Biochemist: The target is the putative phosphatase C-terminal domain of a histone macro H2A1-like protein from Bacillota: MDYKPSKTTALAFAFALELDVDETKDFIGRAGFALSHSSKFDVIVEYFLVNRNYDVFELNEVLFAFDQPLIGA

The starting antibody Fv is: VH: EVQLLESGGGLVQPGGSLRLSCAASGFTFDDYGMSWVRQAPGKGLEWVSAIKWNGGSTYYADSVKGRFTISRDNSKNTLYLQMNSLRAEDTAVYYCVKDLLGFYFSDDDDDTSWGRGTTVTVSS VL: QSVLTQPPSVSEAPGQRVTIACSGSSSNKGIILVSWYQQLPGKAPTLLIYYDDSRASGVSDRFSGSKSGTSASLAISGLQSEDEADYYCAAYYINKKLIVFGGGTKVTVL

Predicted structure:
């Protein structure tokens, strides 16, 4: 059984815990993930974190519009 | 090389209809979302409509909603805009745009590309 | 109608720096995935900046983008006569689920 979460699963936890952007980067960084400006998924997620908007439904509507993986799917 | 060739523009009376086409080549058409953007004479750019890579979702500016229909035929690498109930304020150059705002970002460095535009004039 | 506000024009001497602001209206939620386009007279627009601050392929490093909160900015350093053009920002408005353009800024090289 694989115990390492996916990036979307790790982010789902970060949103559920309402971590700020720095806490989120630290949290997912322990699993080997990062947020960068070279990926529109990461740009969208970081925008929600910076604004402390933890509405995963709204986040997923934006992610869907840009054909990105969904959080908590 | 990405090429986007718009056609179907022309002179039409108010209330009339036109269908614009955009023939795409030089890229994998069904990997990308597509948009129409227009520019009235001497004015700025206005986004009109967008469609996802597979045609599964369509989006419209409020100014055209209910009158315009965006569609695509991925087997023919062609984007369409059906324009009904045309008004004078629809007079513009209409641009076909690949991947506006990075609706899809490819790892091969594909950028947003614009066609040359086709002119629609709505006048009596 | 301008959902994104840009100054209508800016002017500077050759070699100088210009900055063009792009901001959402006070009644709208934030903007994301900001892009900047250059439109030379009589030509179709071309992409300069995407994802807020990434330069498109082949674009000079004299062009740079930035974003802070609900505001975005394009800077052109080392201004040259060939930079005379109209410049547009574009972005996705989350609450409207729409792509919007700024009203455009005419850059004049004195």
């Amino acid at each position: 059984m694989d115990y390492k979460p996916s990036k979307t699963t790790a982010l789902a936890f970060a949103f559920a815990l309402e971590l700020d952007v720095d806490e989120t980067k630290d949290f997912i960084g322990r699993a080997g993930f990062a947020l960068s400006h070279s990926s529109k998924f990461d740009v969208i997620v970081e925008y929600f974190l910076v604004n402390r908007n933890y509405d995963v439904f709204e986040l997923n509507e934006v992610l869907f519009a840009f054909d990105q993986p969904l959080i908590g799917a | 090389e990405v090429q986007l060739l718009e056609s179907g523009g022309g002179l039409v009376q108010p209330g009339g209809s036109l269908r614009l086409s955009c023939a795409a080549s030089g890229f994998t058409f069904d990997d990308y979302g597509m948009s129409w953007v227009r520019q009235a004479p001497g004015k700025g750019l206005e986004w009109v409509s967008a469609i996802k890579w597979n045609g599964g979702s369509t989006y419209y500016a409020d100014s055209v909603k209910g009158r315009f229909t965006i569609s695509r035929d991925n087997s023919k690498n062609t984007l369409y805009l059906q324009m009904n109930s045309l008004r004078a304020e629809d007079t513009a150059v209409y641009y076909c745009v690949k991947d506006l705002l990075g609706f899809y970002f490819s790892d091969d460095d594909d950028d947003t590309s614009w066609g040359r535009g086709t002119t629609v004039t709505v006048s009596s | 109608q301008s959902v994104l506000t840009q100054p209508p024009s800016v002017s500077e001497a050759p070699g100088q720096r210009v900055t063009i602001a792009c901001s959402g209206s006070s009644s709208n939620k934030g903007i994301i995935l900001v892009s900047w386009y250059q439109q030379l007279p009589g030509k179709a627009p071309t992409l300069l900046i995407y994802y807020d601050d990434s330069r498109a392929s082949g674009v000079s490093d004299r062009f740079s983008g930035s974003k802070s909160g609900t505001s975005a900015s394009l800077a052109i350093s080392g201004l040259q006569s060939e930079d005379e053009a109209d410049y547009y920002c574009a972005a996705y408005y989350i609450n409207k689920k729409l792509i919007v353009f700024g009203g455009g800024t005419k850059v004049t090289v004195l």

Where do they meet?

Structural biologist: On a helical face of the target that includes Lys40, Val43, Ile44, Tyr47, Phe48, Glu58, Glu61, Val62 and Phe64 to Phe66, flanked by loop residues His37 to Ser39, Asp67 and Gln68. Antibody residues carry HC or LC for heavy or light chain, numbered sequentially along each; unlabelled residues are the target's. Every structure and binding outcome here is computed, not measured.

Biochemist: Is HC Lys52→Phe worth synthesizing for tighter binding?

Structural biologist: No, it is predicted to bind far worse. In CDR-H2, the lysine forms a salt bridge with Asp67 and hydrogen-bonds to the Phe64 backbone. Phenylalanine can do neither, which may explain why the model finds no reliable placement. The start remains the incumbent, our best design so far.

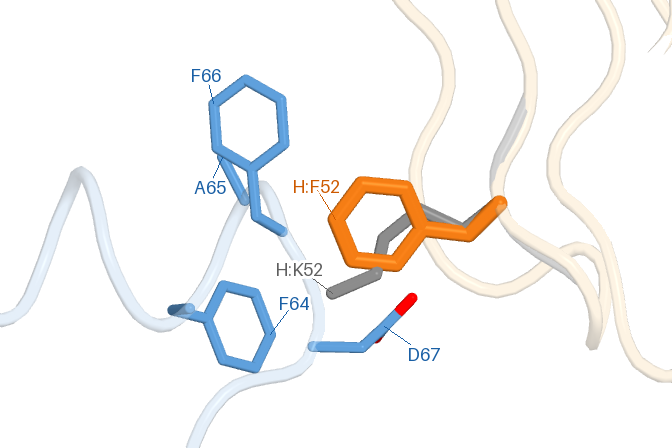
HC Lys52→Phe overlaid on the earlier pose near Phe64 and Asp67, with the old side chain gray, the new one orange and target residues blue. In every panel, a dashed line is a polar contact in that particular model; the text counts only contacts that most of the models share.

Biochemist: Should I expect a boost from HC Trp53→Phe, HC Phe103→Tyr, LC Gly30→Pro and LC Asp52→Phe together?

Structural biologist: No, expect a decline. HC Phe103 lies against Phe66 and its backbone bonds to Lys40, while the LC Gly30 backbone bonds to Tyr47. The other two only graze the target. Proline might distort CDR-L1, but the new pose is uncertain and no edit can be singled out.

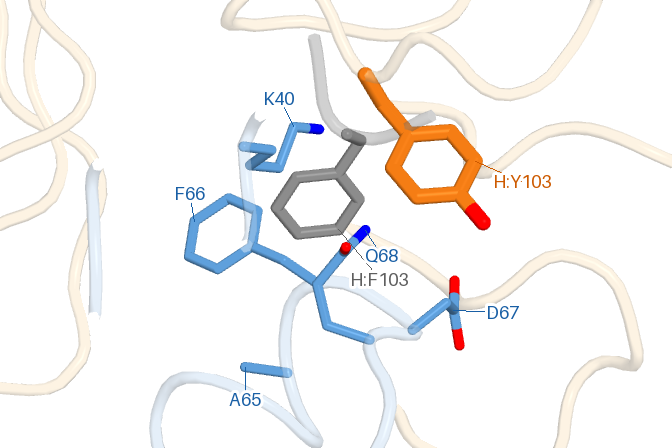
HC Phe103→Tyr with Lys40 and Ala65 to Gln68.

Biochemist: Would LC Tyr92→Arg be a gain or a loss?

Structural biologist: A predicted loss, with no dependable pose. This CDR-L3 tyrosine rests on Val62 and Phe66, and that nonpolar patch probably accommodates a charge poorly.

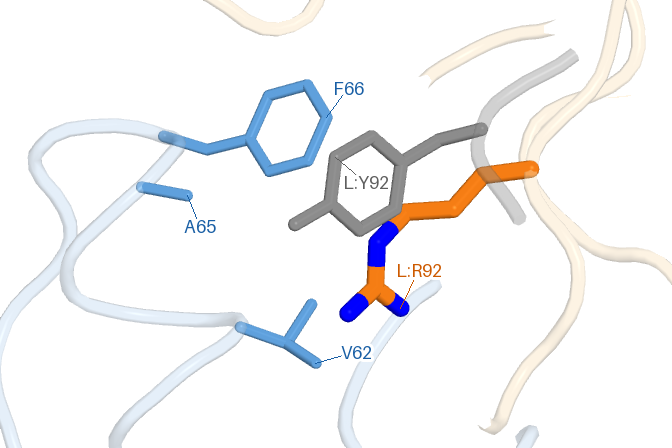
LC Tyr92→Arg overlaid on the earlier pose beside Val62, Ala65 and Phe66.

Biochemist: Is a design with HC Lys52→Arg, HC Leu101→Val, HC Phe103→Leu and HC Phe105→Tyr worth making?

Structural biologist: Yes, it is predicted to bind better and becomes the incumbent. HC Arg52 keeps the lysine's polar bonds and also leans on Phe64. In CDR-H3, HC Leu103 covers Ala65 as well as Phe66 but gives up its backbone bond to Lys40; HC Tyr105, previously marginal, now makes one. HC Val101 still only brushes Phe66. Nearby, HC Tyr104 gains packing and a backbone-to-backbone bond with Ala65, and HC Ser106 meets Asp67. The loop seems to settle more closely, though this design cannot apportion credit.

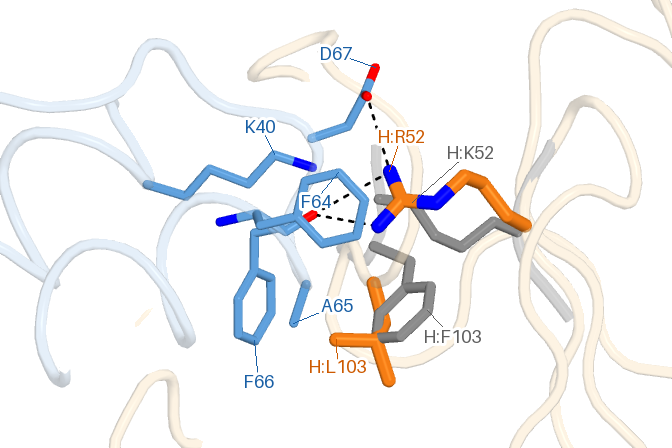
HC Lys52→Arg and HC Phe103→Leu with Lys40 and Phe64 to Asp67.

Biochemist: Should HC Tyr104→Trp, HC Asp108→Asn, LC Gly30→Ala and LC Ile32→Met boost binding?

Structural biologist: No, expect it to weaken. LC Met32 extends beyond Tyr47 to Ile44, Phe48 and Val62, but LC Ala30 loses the bond to Tyr47. HC Trp104 leaves Ala65, and HC Asn108 lets go of Ser39 and Lys40. HC Arg52 and HC Tyr105 also lose hydrogen bonds. Despite some new contacts elsewhere, the added packing apparently cannot compensate.

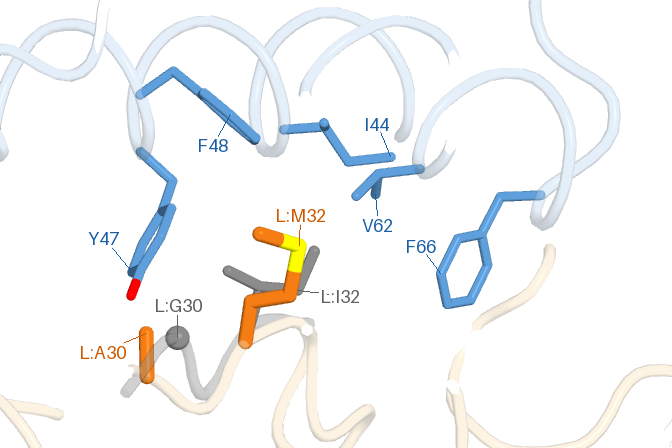
LC Ile32→Met and LC Gly30→Ala with Ile44, Tyr47, Phe48, Val62 and Phe66.

Biochemist: Is HC Asp107→Lys a gain or a loss?

Structural biologist: A predicted gain, and we carry it forward. Both residues bond to Lys40 through their backbone, so contacts don't explain it. Possibly, removing negative charge from this aspartate-rich loop eases repulsion from a target that is acidic overall.

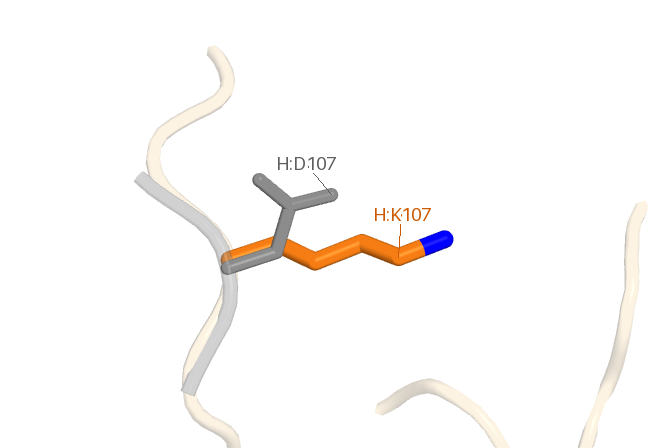
HC Asp107→Lys, with no target residue close enough to draw.

Biochemist: Next door, is HC Asp108→Ser worth synthesizing?

Structural biologist: No, predicted binding falls sharply. The aspartate sits against Ser39 and hydrogen-bonds to the Lys40 backbone, whereas serine makes no lasting contact. HC Tyr105 also loses Lys40, and HC Ser106 loses both Asp67 and its backbone bond to Gln68. That suggests the aspartate anchors the surrounding loop.

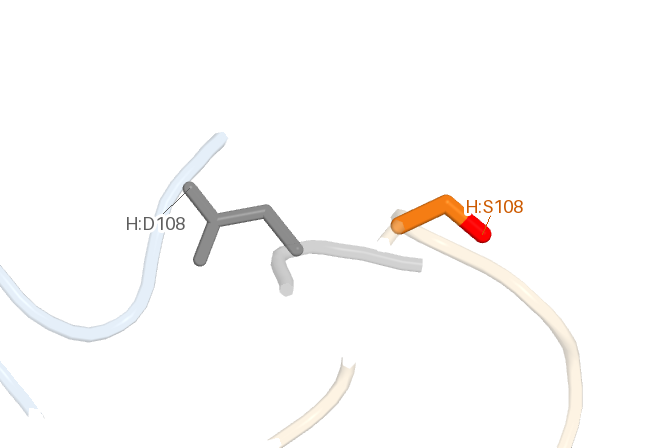
HC Asp108→Ser with the old binder overlaid on the new pose and no target residue near enough to draw.

Biochemist: Should I expect a boost from HC Arg52→Ile, LC Leu33→Val, LC Asp53→Ser and LC Asn95→Gly?

Structural biologist: No, expect a steep decline, with no trustworthy pose. Isoleucine cannot reproduce the salt bridge to Asp67. LC Leu33 nestles among Lys40, Val43, Ile44 and Phe66, where valine may be too short. LC Asp53 hydrogen-bonds to His37, while LC Asn95 only skims Glu58. Several supports change at once, so blame stays unassigned.

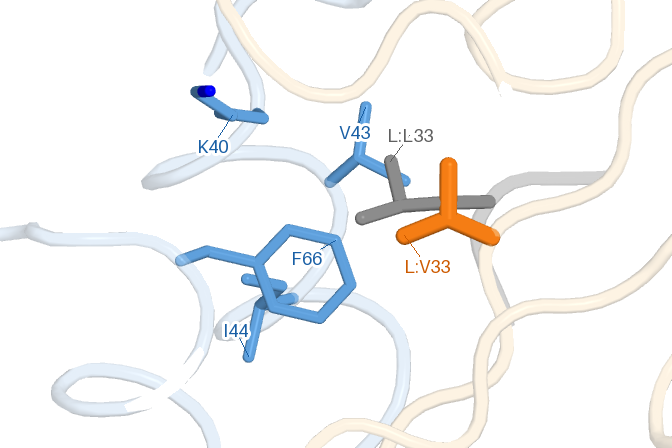
LC Leu33→Val overlaid on the earlier pose among Lys40, Val43, Ile44 and Phe66.

Biochemist: Would going back with HC Val101→Leu be a gain or a loss?

Structural biologist: A large predicted loss, so valine matters in the incumbent. Either residue hardly reaches Phe66, and the contacts offer no explanation. Perhaps the smaller, branched side chain helps shape CDR-H3.

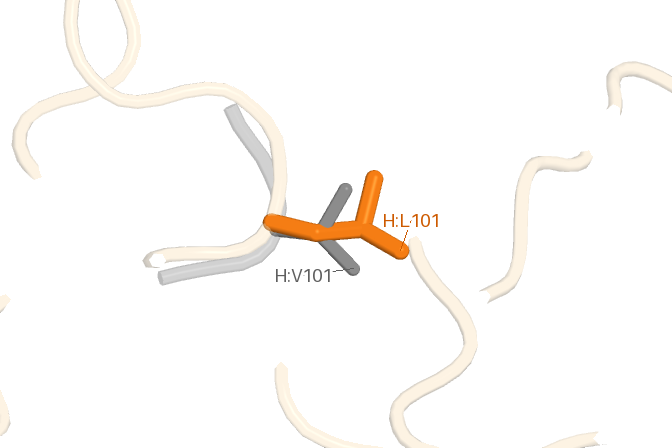
HC Val101→Leu, with no target residue close enough to draw.

Biochemist: Is LC Tyr92→Glu worth making?

Structural biologist: No, it is predicted to bind far worse, and its placement is uncertain. The tyrosine now covers Val62, Ala65 and Phe66. With both arginine and glutamate faring badly, I infer that this patch prefers an uncharged ring to either charge.

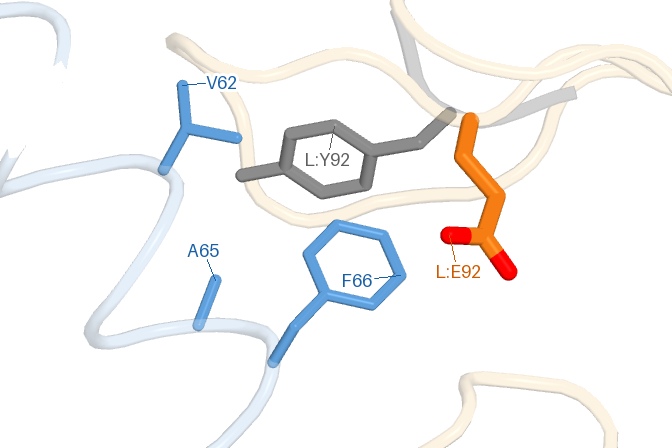
LC Tyr92→Glu overlaid on the earlier pose beside Val62, Ala65 and Phe66.

Biochemist: Should HC Tyr105→Asn improve binding?

Structural biologist: No, expect a decline. The backbone bond to Lys40 gives way to glancing contacts with Lys40, Phe66 and Asp67. HC Trp53 loses a hydrogen bond to Asp67, and HC Ser106 slips off Asp67 and Gln68. A bulkier side chain may help position the backbone.

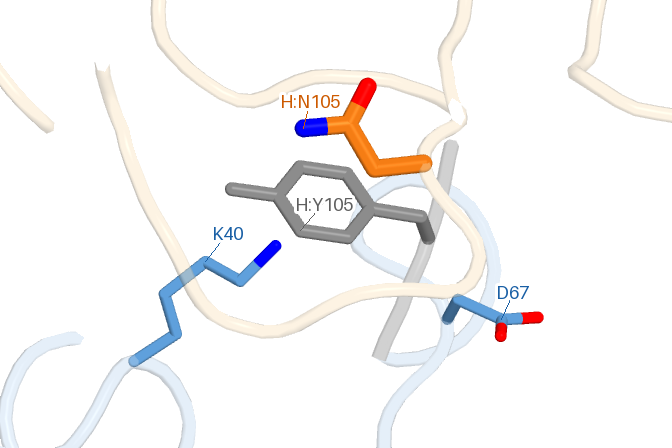
HC Tyr105→Asn with Lys40 and Asp67.

Biochemist: Gain or loss for HC Gly56→Asp, HC Val101→Leu, HC Lys107→Asp and LC Ser54→Asn together?

Structural biologist: A predicted loss. In CDR-L2, LC Asn54 bonds to the His37 backbone and meets Ser38, where serine only grazed His37. But HC Asp107 and HC Asp108 lose their bonds to Lys40, and LC Tyr51 leaves Ser39. HC Asp56 stays clear of the target, and HC Leu101 remains marginal. Undoing two favored residues could mask any benefit from the asparagine.

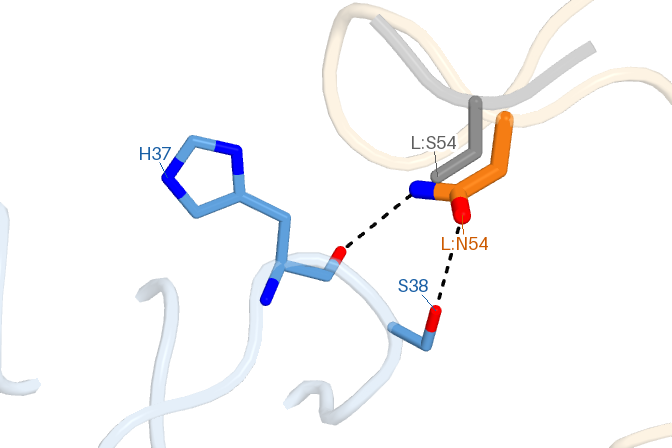
LC Ser54→Asn with His37 and Ser38.

Biochemist: Is LC Ser54→Gln worth synthesizing on its own?

Structural biologist: Yes, it is predicted to bind better and becomes the incumbent. Glutamine lies against His37, which serine scarcely reached. Its longer polar side chain plausibly adds contact while suiting this exposed edge.

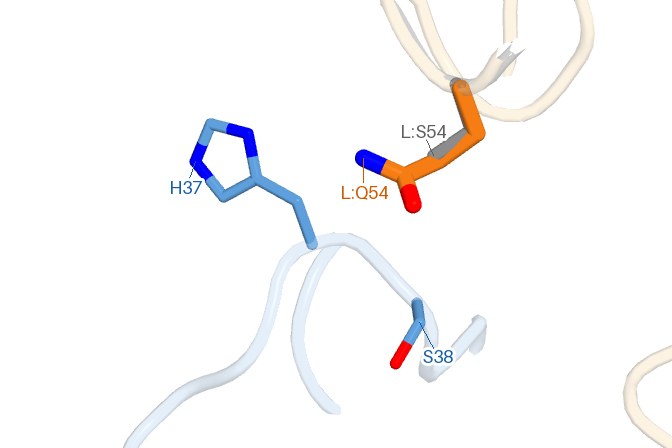
LC Ser54→Gln with His37 and Ser38.

Biochemist: Should I expect a boost from HC Leu103→Ile, HC Tyr105→Leu, LC Ile31→Val and LC Asp52→Tyr?

Structural biologist: No, expect a large drop. HC Ile103 still covers Ala65 and Phe66, HC Leu105 keeps the backbone bond to Lys40, and LC Val31 remains at the fringe of Tyr47. LC Tyr52 gains packing on Val43, but LC Tyr51 loses Ser39 and LC Gln54 loses His37. CDR-L2 may be displaced, though these changes hardly explain so large an effect.

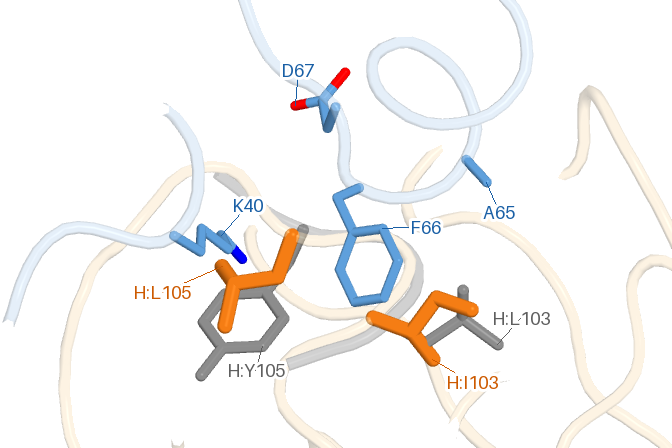
HC Tyr105→Leu and HC Leu103→Ile with Lys40, Ala65, Phe66 and Asp67.

Biochemist: Would HC Ser57→Asp be a gain or a loss?

Structural biologist: Neither; predicted binding is about the same, so the incumbent stays. This CDR-H2 position goes from brushing Phe64 to resting on it, but a carboxylate against a nonpolar ring probably earns little.

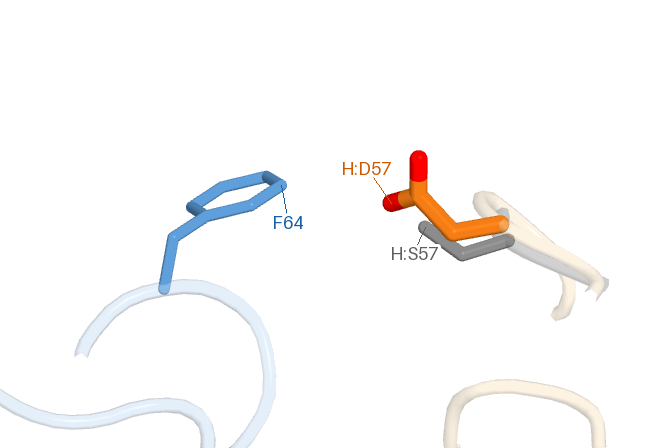
HC Ser57→Asp beside Phe64.

Biochemist: Is a design with HC Ser106→Arg, LC Gly30→Asn, LC Ile31→Thr and LC Leu33→Phe worth making?

Structural biologist: No, it is predicted to bind far worse. LC Phe33 touches the same residues as leucine, and LC Thr31 remains peripheral, but LC Asn30 loses the bond to Tyr47. HC Arg106 loses Gln68 and only grazes Asp67, forming no salt bridge. HC Tyr105 and HC Lys107 release Lys40, and HC Asp108 leaves Ser39. Both loops seem disturbed, with no single edit clearly responsible.

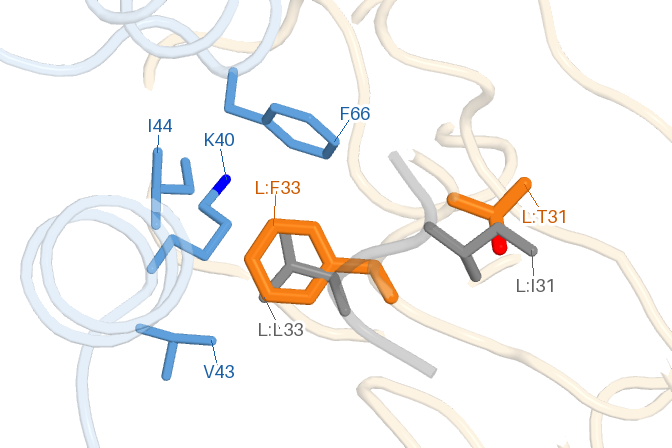
LC Leu33→Phe and LC Ile31→Thr with Lys40, Val43, Ile44 and Phe66.

Biochemist: Should HC Asp108→Leu boost binding?

Structural biologist: No, expect a steep decline. Leucine holds neither Ser39 nor Lys40, and HC Tyr105 and HC Ser106 lose their contacts just as with serine. Since asparagine also detached, albeit alongside other edits, the carboxylate itself seems important.

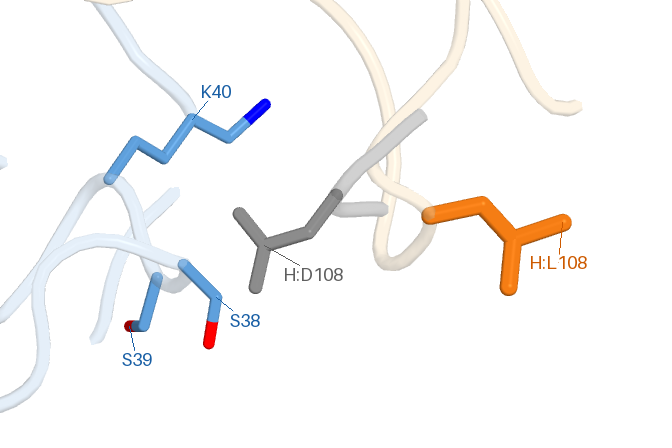
HC Asp108→Leu with Ser38, Ser39 and Lys40.

Biochemist: Which design comes out best?

Structural biologist: The one carrying HC Lys52→Arg, HC Leu101→Val, HC Phe103→Leu, HC Phe105→Tyr, HC Asp107→Lys and LC Ser54→Gln. It is predicted to bind far better than the start, with a confidently modelled interface. Its sequence is: VH: EVQLLESGGGLVQPGGSLRLSCAASGFTFDDYGMSWVRQAPGKGLEWVSAIRWNGGSTYYADSVKGRFTISRDNSKNTLYLQMNSLRAEDTAVYYCVKDLVGLYYSKDDDDTSWGRGTTVTVSS VL: QSVLTQPPSVSEAPGQRVTIACSGSSSNKGIILVSWYQQLPGKAPTLLIYYDDQRASGVSDRFSGSKSGTSASLAISGLQSEDEADYYCAAYYINKKLIVFGGGTKVTVL

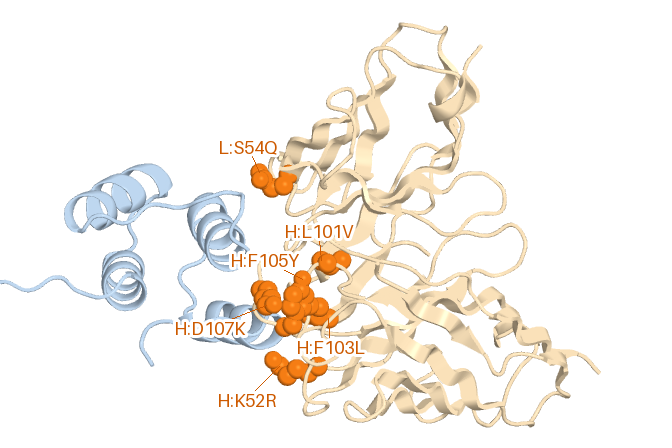
The final complex, with the target pale blue, the binder pale orange and side chains that differ from the start as orange spheres.

Biochemist: So what does this target want from a binder?

Structural biologist: The predictions favor a nonpolar center held by polar anchors. LC Leu33, LC Tyr92 and HC Leu103 gather around Phe66, while LC Ile32 and LC Ile94 cover Tyr47. At the edges, HC Arg52 pairs with Asp67, LC Lys97 with Glu61, and LC Asp53 and LC Gln54 meet His37. LC Gly30 bonds to Tyr47 through its backbone, as CDR-H3 does to Lys40, Ala65 and Gln68. That loop does best with HC Val101, HC Tyr105, HC Lys107 and HC Asp108.

They disfavor a charge at LC Tyr92, a nonpolar residue in place of HC Arg52, leucine at HC Val101, and replacing HC Asp108. Support for the other light-chain contacts is weaker, because they are changed only in groups or not at all. Above all, avoid buying extra packing at the expense of the hydrogen bonds around Lys40.